Design review of an antibody Fv against a nitrate ABC transporter ATPase

The starting design was an antibody Fv modelled against a nitrate ABC transporter ATPase from Coriobacteriia, possibly a single domain of it. Nothing was measured experimentally: all structures and binding effects are computed predictions.

Target: MTKCMRDVVLEDPMFGEFLVDKGFPFSVENPITELVTFEDVVQMRRLDKDAFLAEYDAYRSNGGRLAEGAGSR

Starting design: VH: EVQLVQSGAEVKKPGASVKVSCKASGYTFTDYQMHWVRQAPGQGLEWIGGINLRNLKGFYRRKFQGRVTMTADTSTSTVYMELSSLRSEDTAVYYCARLDFTLQAFDYWGQGTLVTVSS VL: DVQVTQSPSSLSASVGDRVTITCRSSESNKEYPEFIVYSWYLHKPGKAPQLLIYETSNRASGVPDRFSGSGSGTDFTLTISSLQPEDFATYYCQQLFFIISTFGQGTKVEIK

In silico complex, binder last:
């Protein structure tokens, strides 16, 4: 993955909303969105990439809302 | 074995530019960011900026914005830092340092490159 | 800009002494505190800096257990429990916010 997070969020705005709801600082106005790729974030936060993306799939299926009890940061 | 090997010392006049190289070996070059840190005589460590080697985007401390450019050649696993409009206060040892995202720290450093700016 | 201040700026100590160095940042990022981490480096003349402690309290590979780190918020401490001759050096704390780095001014530890 070579896209910066700004491009990721611009191409999939619902993923950007998901990231903000999960407590990540990846709004398009924040200059740090240009500094890292998604793979960098996965390493930095030690994410289980498959589980994290499965949470996003559920978020999309739930109308752009976190599952109850998820996402508190 | 991770190694960062920098280019040799430089002597420059005020107003000139300098380009320092940092050749990486012993790891997957594009999995890490490369940052640059300098130390002027009698001073502490000062962060300059870095480059994300996944997308080749450079980012710089505001103090250096407009005077510094960081680039890379992935085919040679080499990062370059170019500093322009040199002044005497730019005299320093310049280090490249690898950012490990898991540690969130600079785990390996180059040997340093002395840049001397004098008239 | 964040400022990171170490105390003391220098100290003299004997082999076997307990040495404590403090690091204080001028502010914490209240919106994204989980993206701020602190590290400690050792720097000897003519050598590259060496990572000692990452994420406040974790020793880097090969670092002796006499080095320990602690702290929270804006106040952090490096402790050398029993100073050895190879430990005289300048020590730097570092705040990392994402990939944006700020170093303290350094603490020079001199033997005797």
């Amino acid at each position: 993955m070579t896209k910066c997070m700004r491009d990721v969020v611009l191409e999939d705005p619902m993923f950007g909303e998901f990231l903000v709801d999960k407590g990540f600082p990846f709004s398009v106005e924040n200059p740090i969105t240009e500094l890292v790729t998604f793979e960098d974030v996965v390493q930095m936060r030690r994410l289980d990439k498959d589980a994290f993306l499965a949470e996003y799939d559920a978020y999309r299926s739930n109308g752009g809302r976190l599952a109850e009890g998820a996402g508190s940061r | 074995e991770v190694q960062l090997v920098q280019s040799g010392a430089e002597v420059k006049k005020p107003g000139a530019s300098v380009k320092v190289s940092c050749k990486a070996s012993g790891y997957t070059f594009t999995d890490y960011q490369m940052h640059w840190v300098r130390q002027a005589p009698g001073q502490g460590l000062e962060w300059i900026g870095g480059i994300n080697l996944r997308n080749l985007k450079g980012f710089y401390r505001r103090k250096f914005q407009g005077r510094v450019t960081m680039t890379a050649d992935t085919s040679t696993s080499t990062v370059y830092m170019e500093l322009s409009s040199l002044r005497s206060e730019d005299t320093a040892v310049y280090y490249c340092a690898r950012l490990d995202f898991t540690l969130q720290a600079f785990d390996y450093w180059g040997q340093g490159t002395l840049v001397t700016v004098s008239s | 800009d964040v400022q990171v201040t170490q105390s003391p700026s220098s100290l003299s100590a004997s082999v076997g002494d307990r040495v404590t160095i403090t690091c204080r940042s001028s502010e914490s990022n209240k919106e994204y505190p989980e993206f701020i981490v602190y590290s400690w480096y050792l720097h000897k003349p003519g050598k590259a800096p060496q990572l000692l402690i990452y994420e406040t309290s974790n020793r880097a590979s090969g670092v002796p257990d006499r080095f320990s780190g602690s702290g929270s918020g804006t106040d952090f401490t490096l402790t050398i429990s029993s100073l050895q001759p190879e430990d005289f050096a300048t020590y730097y704390c570092q705040q990392l916010f994402f990939i944006i780095s700020t170093f303290g001014q350094g603490t020079k530890v001199e033997i005797k």

Numbering runs sequentially along each chain, not by an antibody scheme, and binder residues carry a VH or VL label. The first and second VH loops sat against the target from Glu34 to Asp40, forming salt bridges to both and hydrogen bonds to the Leu35 backbone. The third VH loop lay on target Met44. Aromatic VL side chains covered the region around target Pro25, while VL glutamates met Arg45 and Arg46. Each step made one swap in the baseline, the best design up to that point.

Step 1 was VL F98A, and the predicted verdict was an equivalent binder. In CDR-L3, the phenylalanine had rested on target Pro25, Phe26, Ile32, Val36 and Met44, whereas alanine reached only Ile32. CDR-L1 contacts shifted, with VL Phe35 gaining target Phe26 but losing Phe24 and Arg45. The contacts did not explain why losing the ring cost so little, and the baseline stood.

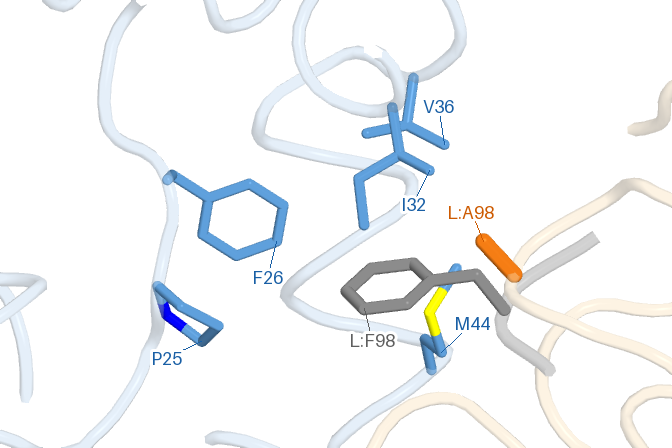
VL F98A, with the old side chain in gray, the new one in orange, and target Pro25, Phe26, Ile32, Val36 and Met44 in blue. Dashes in these pictures mark polar contacts in a single prediction; the description keeps to bonds found in a majority of the models.

Had VH F59V been adopted in step 2, the target was expected to be held about as tightly. Both side chains leaned on target Leu35 from CDR-H2, suggesting that a smaller nonpolar group was enough. A salt bridge to target Glu34 and a hydrogen bond to Arg45 lapsed elsewhere. The swap was not kept.

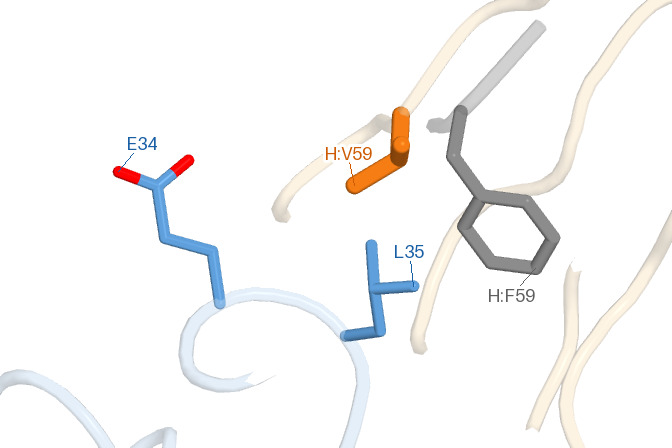
VH F59V beside target Glu34 and Leu35.

With VL F35I in step 3, predicted affinity fell. This CDR-L1 phenylalanine had spanned target Phe24, Pro25, Met44 and Arg45. The variant could not be placed reliably on the target, so a poor fit of the branched side chain was only a guess. Phenylalanine stayed.

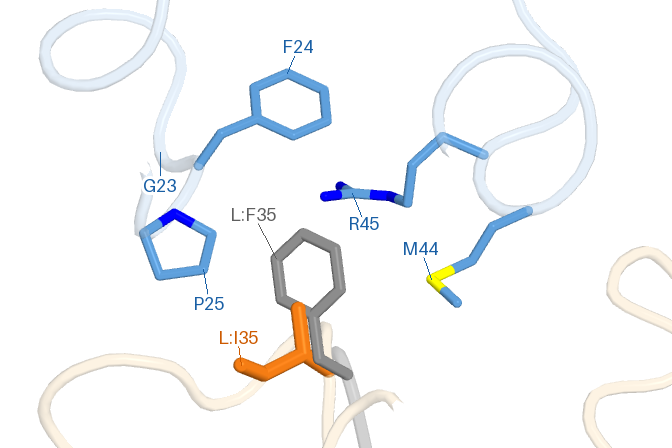
VL F35I with target Phe24, Pro25, Met44 and Arg45.

Step 4, VL F35E, drew a computed verdict of comparable binding. Glutamate kept the contact with target Pro25, gave up Phe24 and Met44, and formed a salt bridge with Arg45. The charge pair plausibly made up for the lost aromatic surface, and the baseline was unchanged.

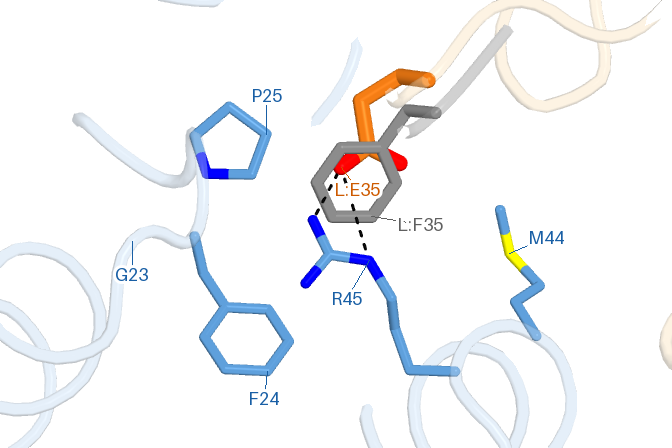
VL F35E among target Phe24, Pro25, Met44 and Arg45.

Had VH R54K been taken up in step 5, the modelled grip would have been much the same. Lysine preserved the arginine's salt bridge from CDR-H2 to target Asp40 and its contact with Thr37, trading Glu39 for Thr2. Either positive side chain appeared to serve, and arginine remained.

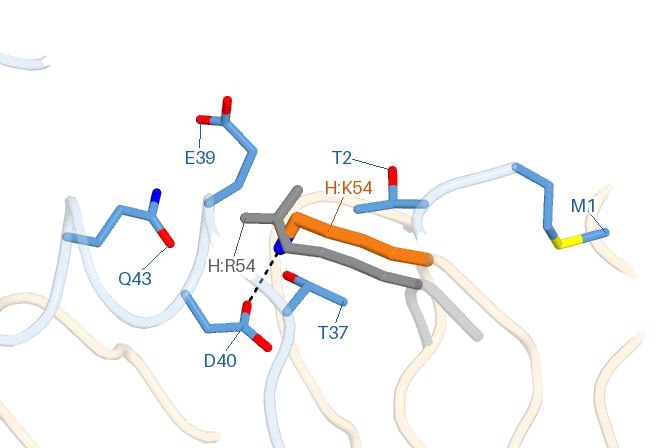
VH R54K near target Thr2, Thr37, Glu39 and Asp40.

With VH N55G in step 6, predicted affinity stayed about where it was. The CDR-H2 asparagine had only brushed target Thr2, Cys4, Glu34 and Thr37, and glycine grazed Met1 and Thr2. There was probably little to lose, and the swap was set aside.

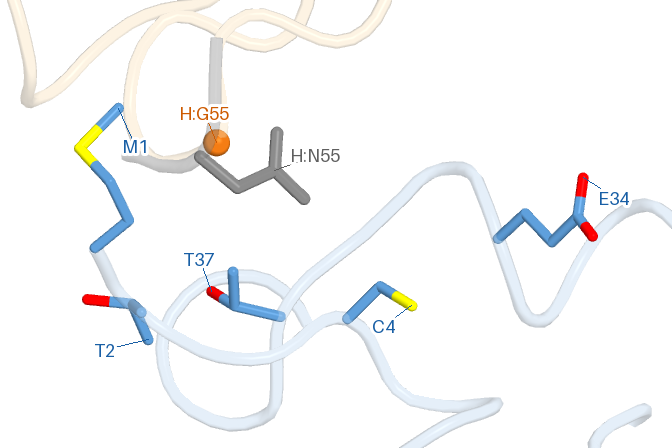
VH N55G with target Met1, Thr2, Cys4, Glu34 and Thr37.

Step 7 was VH N55D, judged an equivalent binder in the prediction. Aspartate skimmed the same surface as asparagine, plus target Lys3, without forming a salt bridge. Nearby VH Lys57 switched partners from target Glu34 to Asp7. The baseline stood.

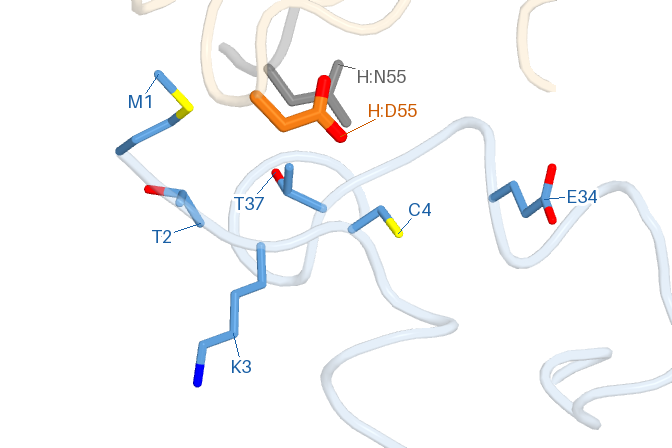
VH N55D beside target Thr2, Lys3, Cys4, Glu34 and Thr37.

Had VH N52H been adopted in step 8, the target was predicted to be held about equally well. Histidine kept this CDR-H2 position's hydrogen bond to target Asp40 and lost the one to the Leu35 backbone. New packing against Thr37 and Asp40 may have balanced that loss. Asparagine was retained.

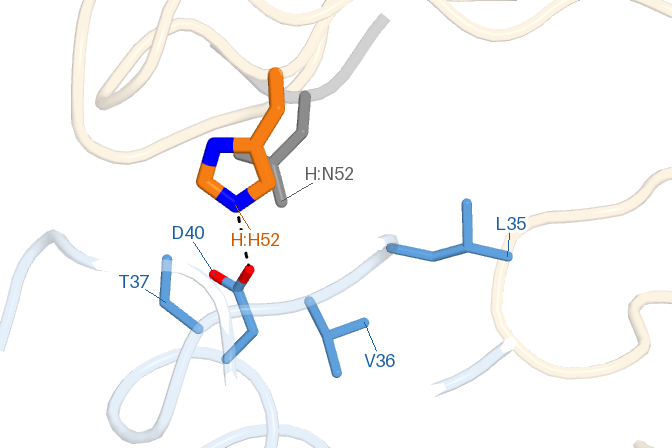
VH N52H with target Leu35, Val36, Thr37 and Asp40.

With VL F35R in step 9, computed affinity dropped. Phenylalanine had lain across the patch from target Phe24 to Pro25 and against Met44 and Arg45, but arginine yielded no trustworthy bound structure. Repulsion from Arg45 would fit the tolerance of glutamate, though no contacts could confirm it. The swap was discarded.

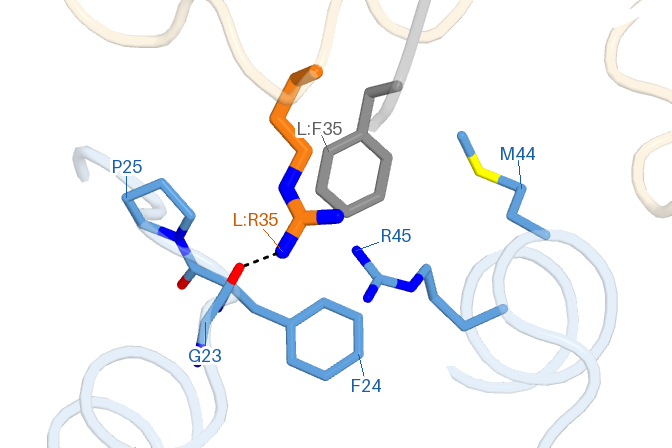
VL F35R with target Phe24, Pro25, Met44 and Arg45.

Step 10 was VH F101L, and the predicted verdict was an improved binder. In CDR-H3, phenylalanine had pressed on target Asp40, Gln43 and Met44, and leucine kept Asp40 and Met44. No new contact explained the gain, although the smaller aliphatic group may have fitted this helix more comfortably. The swap entered the baseline.

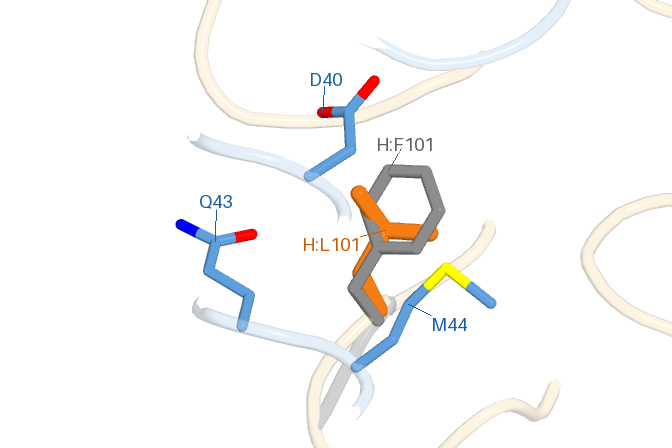
VH F101L against target Asp40, Gln43 and Met44.

With VH Q33R in place in step 11, the target was expected to be held more tightly. In the current baseline, this CDR-H1 glutamine made only glancing contact with target Leu35, Val36 and Asp40. Arginine hydrogen-bonded to the Leu35 backbone and formed a salt bridge with Asp40, while VH Leu101 gained target Gln43. Its reach and charge apparently outweighed losses nearby: VH Asn52 gave up its bond to target Asp40, and VH Arg54 its packing on Thr37 and Glu39. The swap was carried forward.

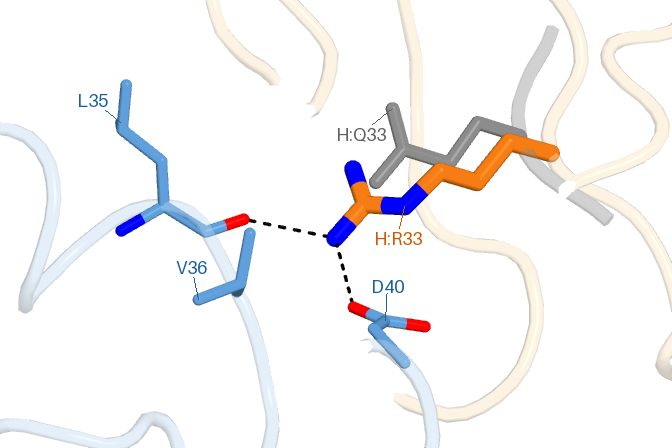
VH Q33R beside target Leu35, Val36 and Asp40.

With VH R33F in step 12, predicted affinity fell. The ring rested against target Asp40 but could supply neither the salt bridge nor the hydrogen bond to Leu35. VH Asn52 regained bonds to both target residues without rescuing the design, which suggested that the positive charge mattered more than bulk. Arginine stayed.

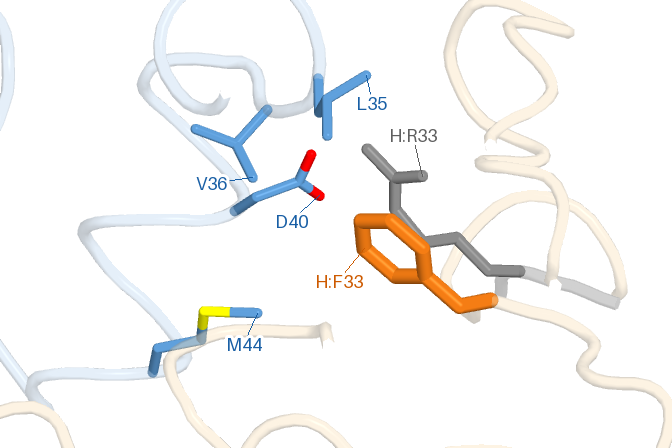
VH R33F with target Leu35, Val36, Asp40 and Met44.

Step 13, VH Q104M, received a computed verdict of impaired binding. The CDR-H3 glutamine had both lain against target Met44 and hydrogen-bonded to its backbone, and methionine kept only the packing. The backbone bond from VL Glu34 to target Arg45 also disappeared, though VL Tyr32 gained a bond to target Asn30. The missing amide was the likely cause, and glutamine was retained.

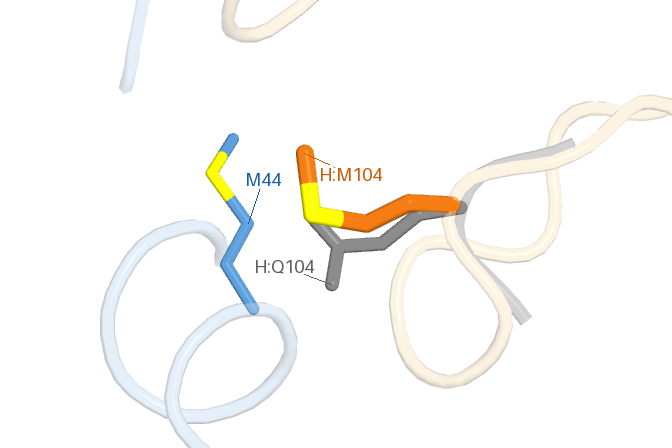
VH Q104M against target Met44.

Under VH N55I in step 14, the target was predicted to be held more firmly. Where asparagine had hardly reached target Thr2 and Thr37, isoleucine settled against Thr2 and Cys4. VH Asn52 recovered its bonds to target Leu35 and Asp40, and VH Lys57 its salt bridge to Glu34, while VH Arg33 lost its bond to Leu35 and CDR-L3 shed some packing. Since glycine and aspartate had been neutral on an earlier baseline, nonpolar bulk seemed the useful addition. The swap joined the baseline.

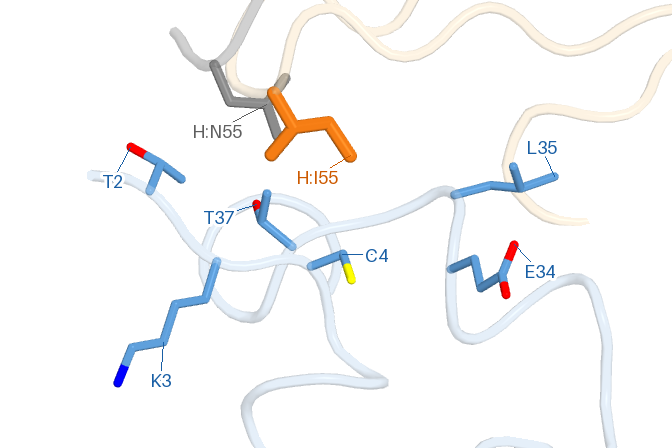
VH N55I among target Thr2, Cys4, Glu34, Leu35 and Thr37.

With VH R54I in step 15, modelled affinity was essentially unchanged. By now the arginine only skirted target Thr2, Thr37 and Glu39. Isoleucine packed against Thr2 and Thr37, and VH Ile55 exchanged target Thr2 for Val36 and Thr37. The charge was perhaps dispensable because VH Arg33 now paired with target Asp40. The baseline kept arginine.

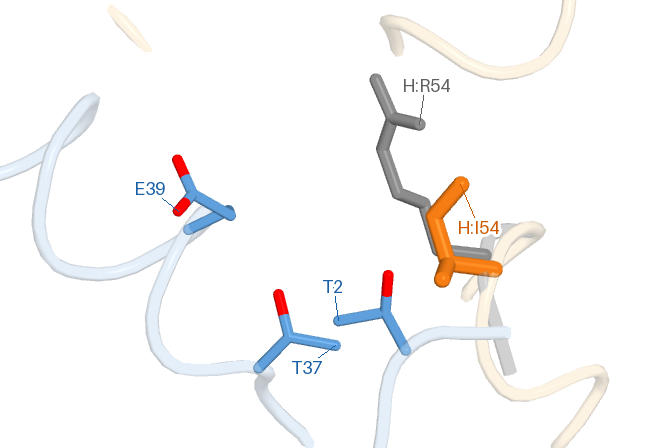
VH R54I near target Thr2, Thr37 and Glu39.

Step 16 repeated VL F35I on the updated baseline, and the predicted verdict was an impaired binder. Phenylalanine had covered target Gly23, Phe24, Pro25 and Arg45, whereas isoleucine held only Phe24 and Arg45. New CDR-L3 contacts with target Val36 and Val41 did not compensate. Isoleucine seemed to offer neither the ring's breadth nor glutamate's charge pairing, and it was not kept.

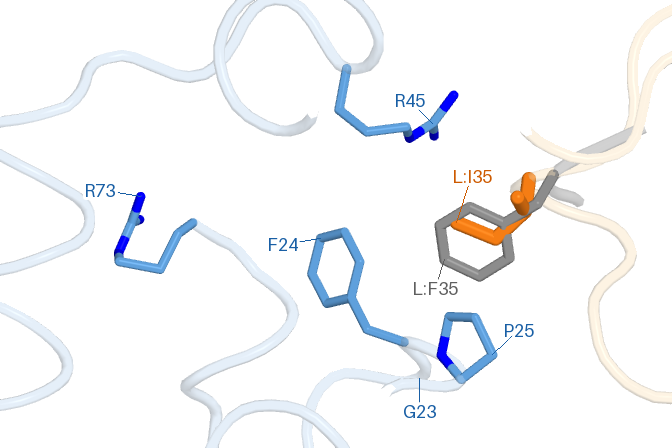
VL F35I with target Gly23, Phe24, Pro25 and Arg45.

The best design overall combined VH F101L, Q33R and N55I with an unchanged VL. It was predicted to bind far better than the start, with a confidently modelled interface.

Final design: VH: EVQLVQSGAEVKKPGASVKVSCKASGYTFTDYRMHWVRQAPGQGLEWIGGINLRILKGFYRRKFQGRVTMTADTSTSTVYMELSSLRSEDTAVYYCARLDLTLQAFDYWGQGTLVTVSS VL: DVQVTQSPSSLSASVGDRVTITCRSSESNKEYPEFIVYSWYLHKPGKAPQLLIYETSNRASGVPDRFSGSGSGTDFTLTISSLQPEDFATYYCQQLFFIISTFGQGTKVEIK

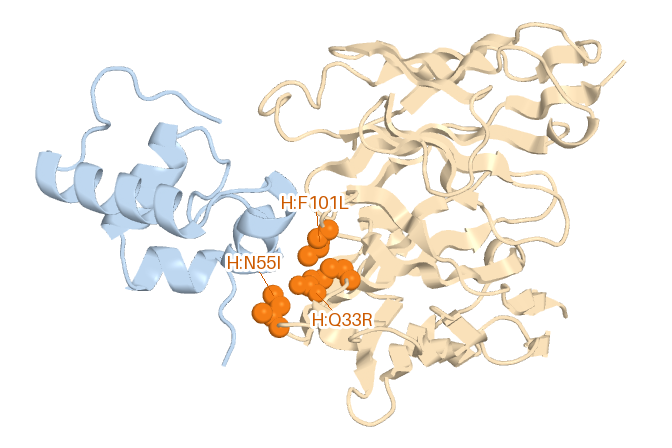
The final complex, with the target in pale blue, the binder in pale orange, and VH Arg33, Ile55 and Leu101 as orange spheres.

For this target, the predictions favored a positive charge and hydrogen-bond donors facing Asp40 and the Leu35 backbone, supplied by VH Arg33 and Asn52, with VH Lys57 opposite target Glu34. They favored aliphatic side chains at VH 55, beside target Thr2 and Cys4, and at VH 101, on the helix bearing Met44. At VH 104 they preferred an amide able to bond to the target's Met44 backbone. VL 35 was best served by a broad ring over target Pro25 or, on the starting design, equally by a glutamate paired with Arg45.

VH 52, 54 and 59 and VL 98 tolerated the single swaps tried, so sitting in the interface did not make a side chain essential. The changes the predictions argued against were isoleucine or arginine at VL 35, and nonpolar replacements that removed the salt bridge at VH 33 or the hydrogen bond at VH 104.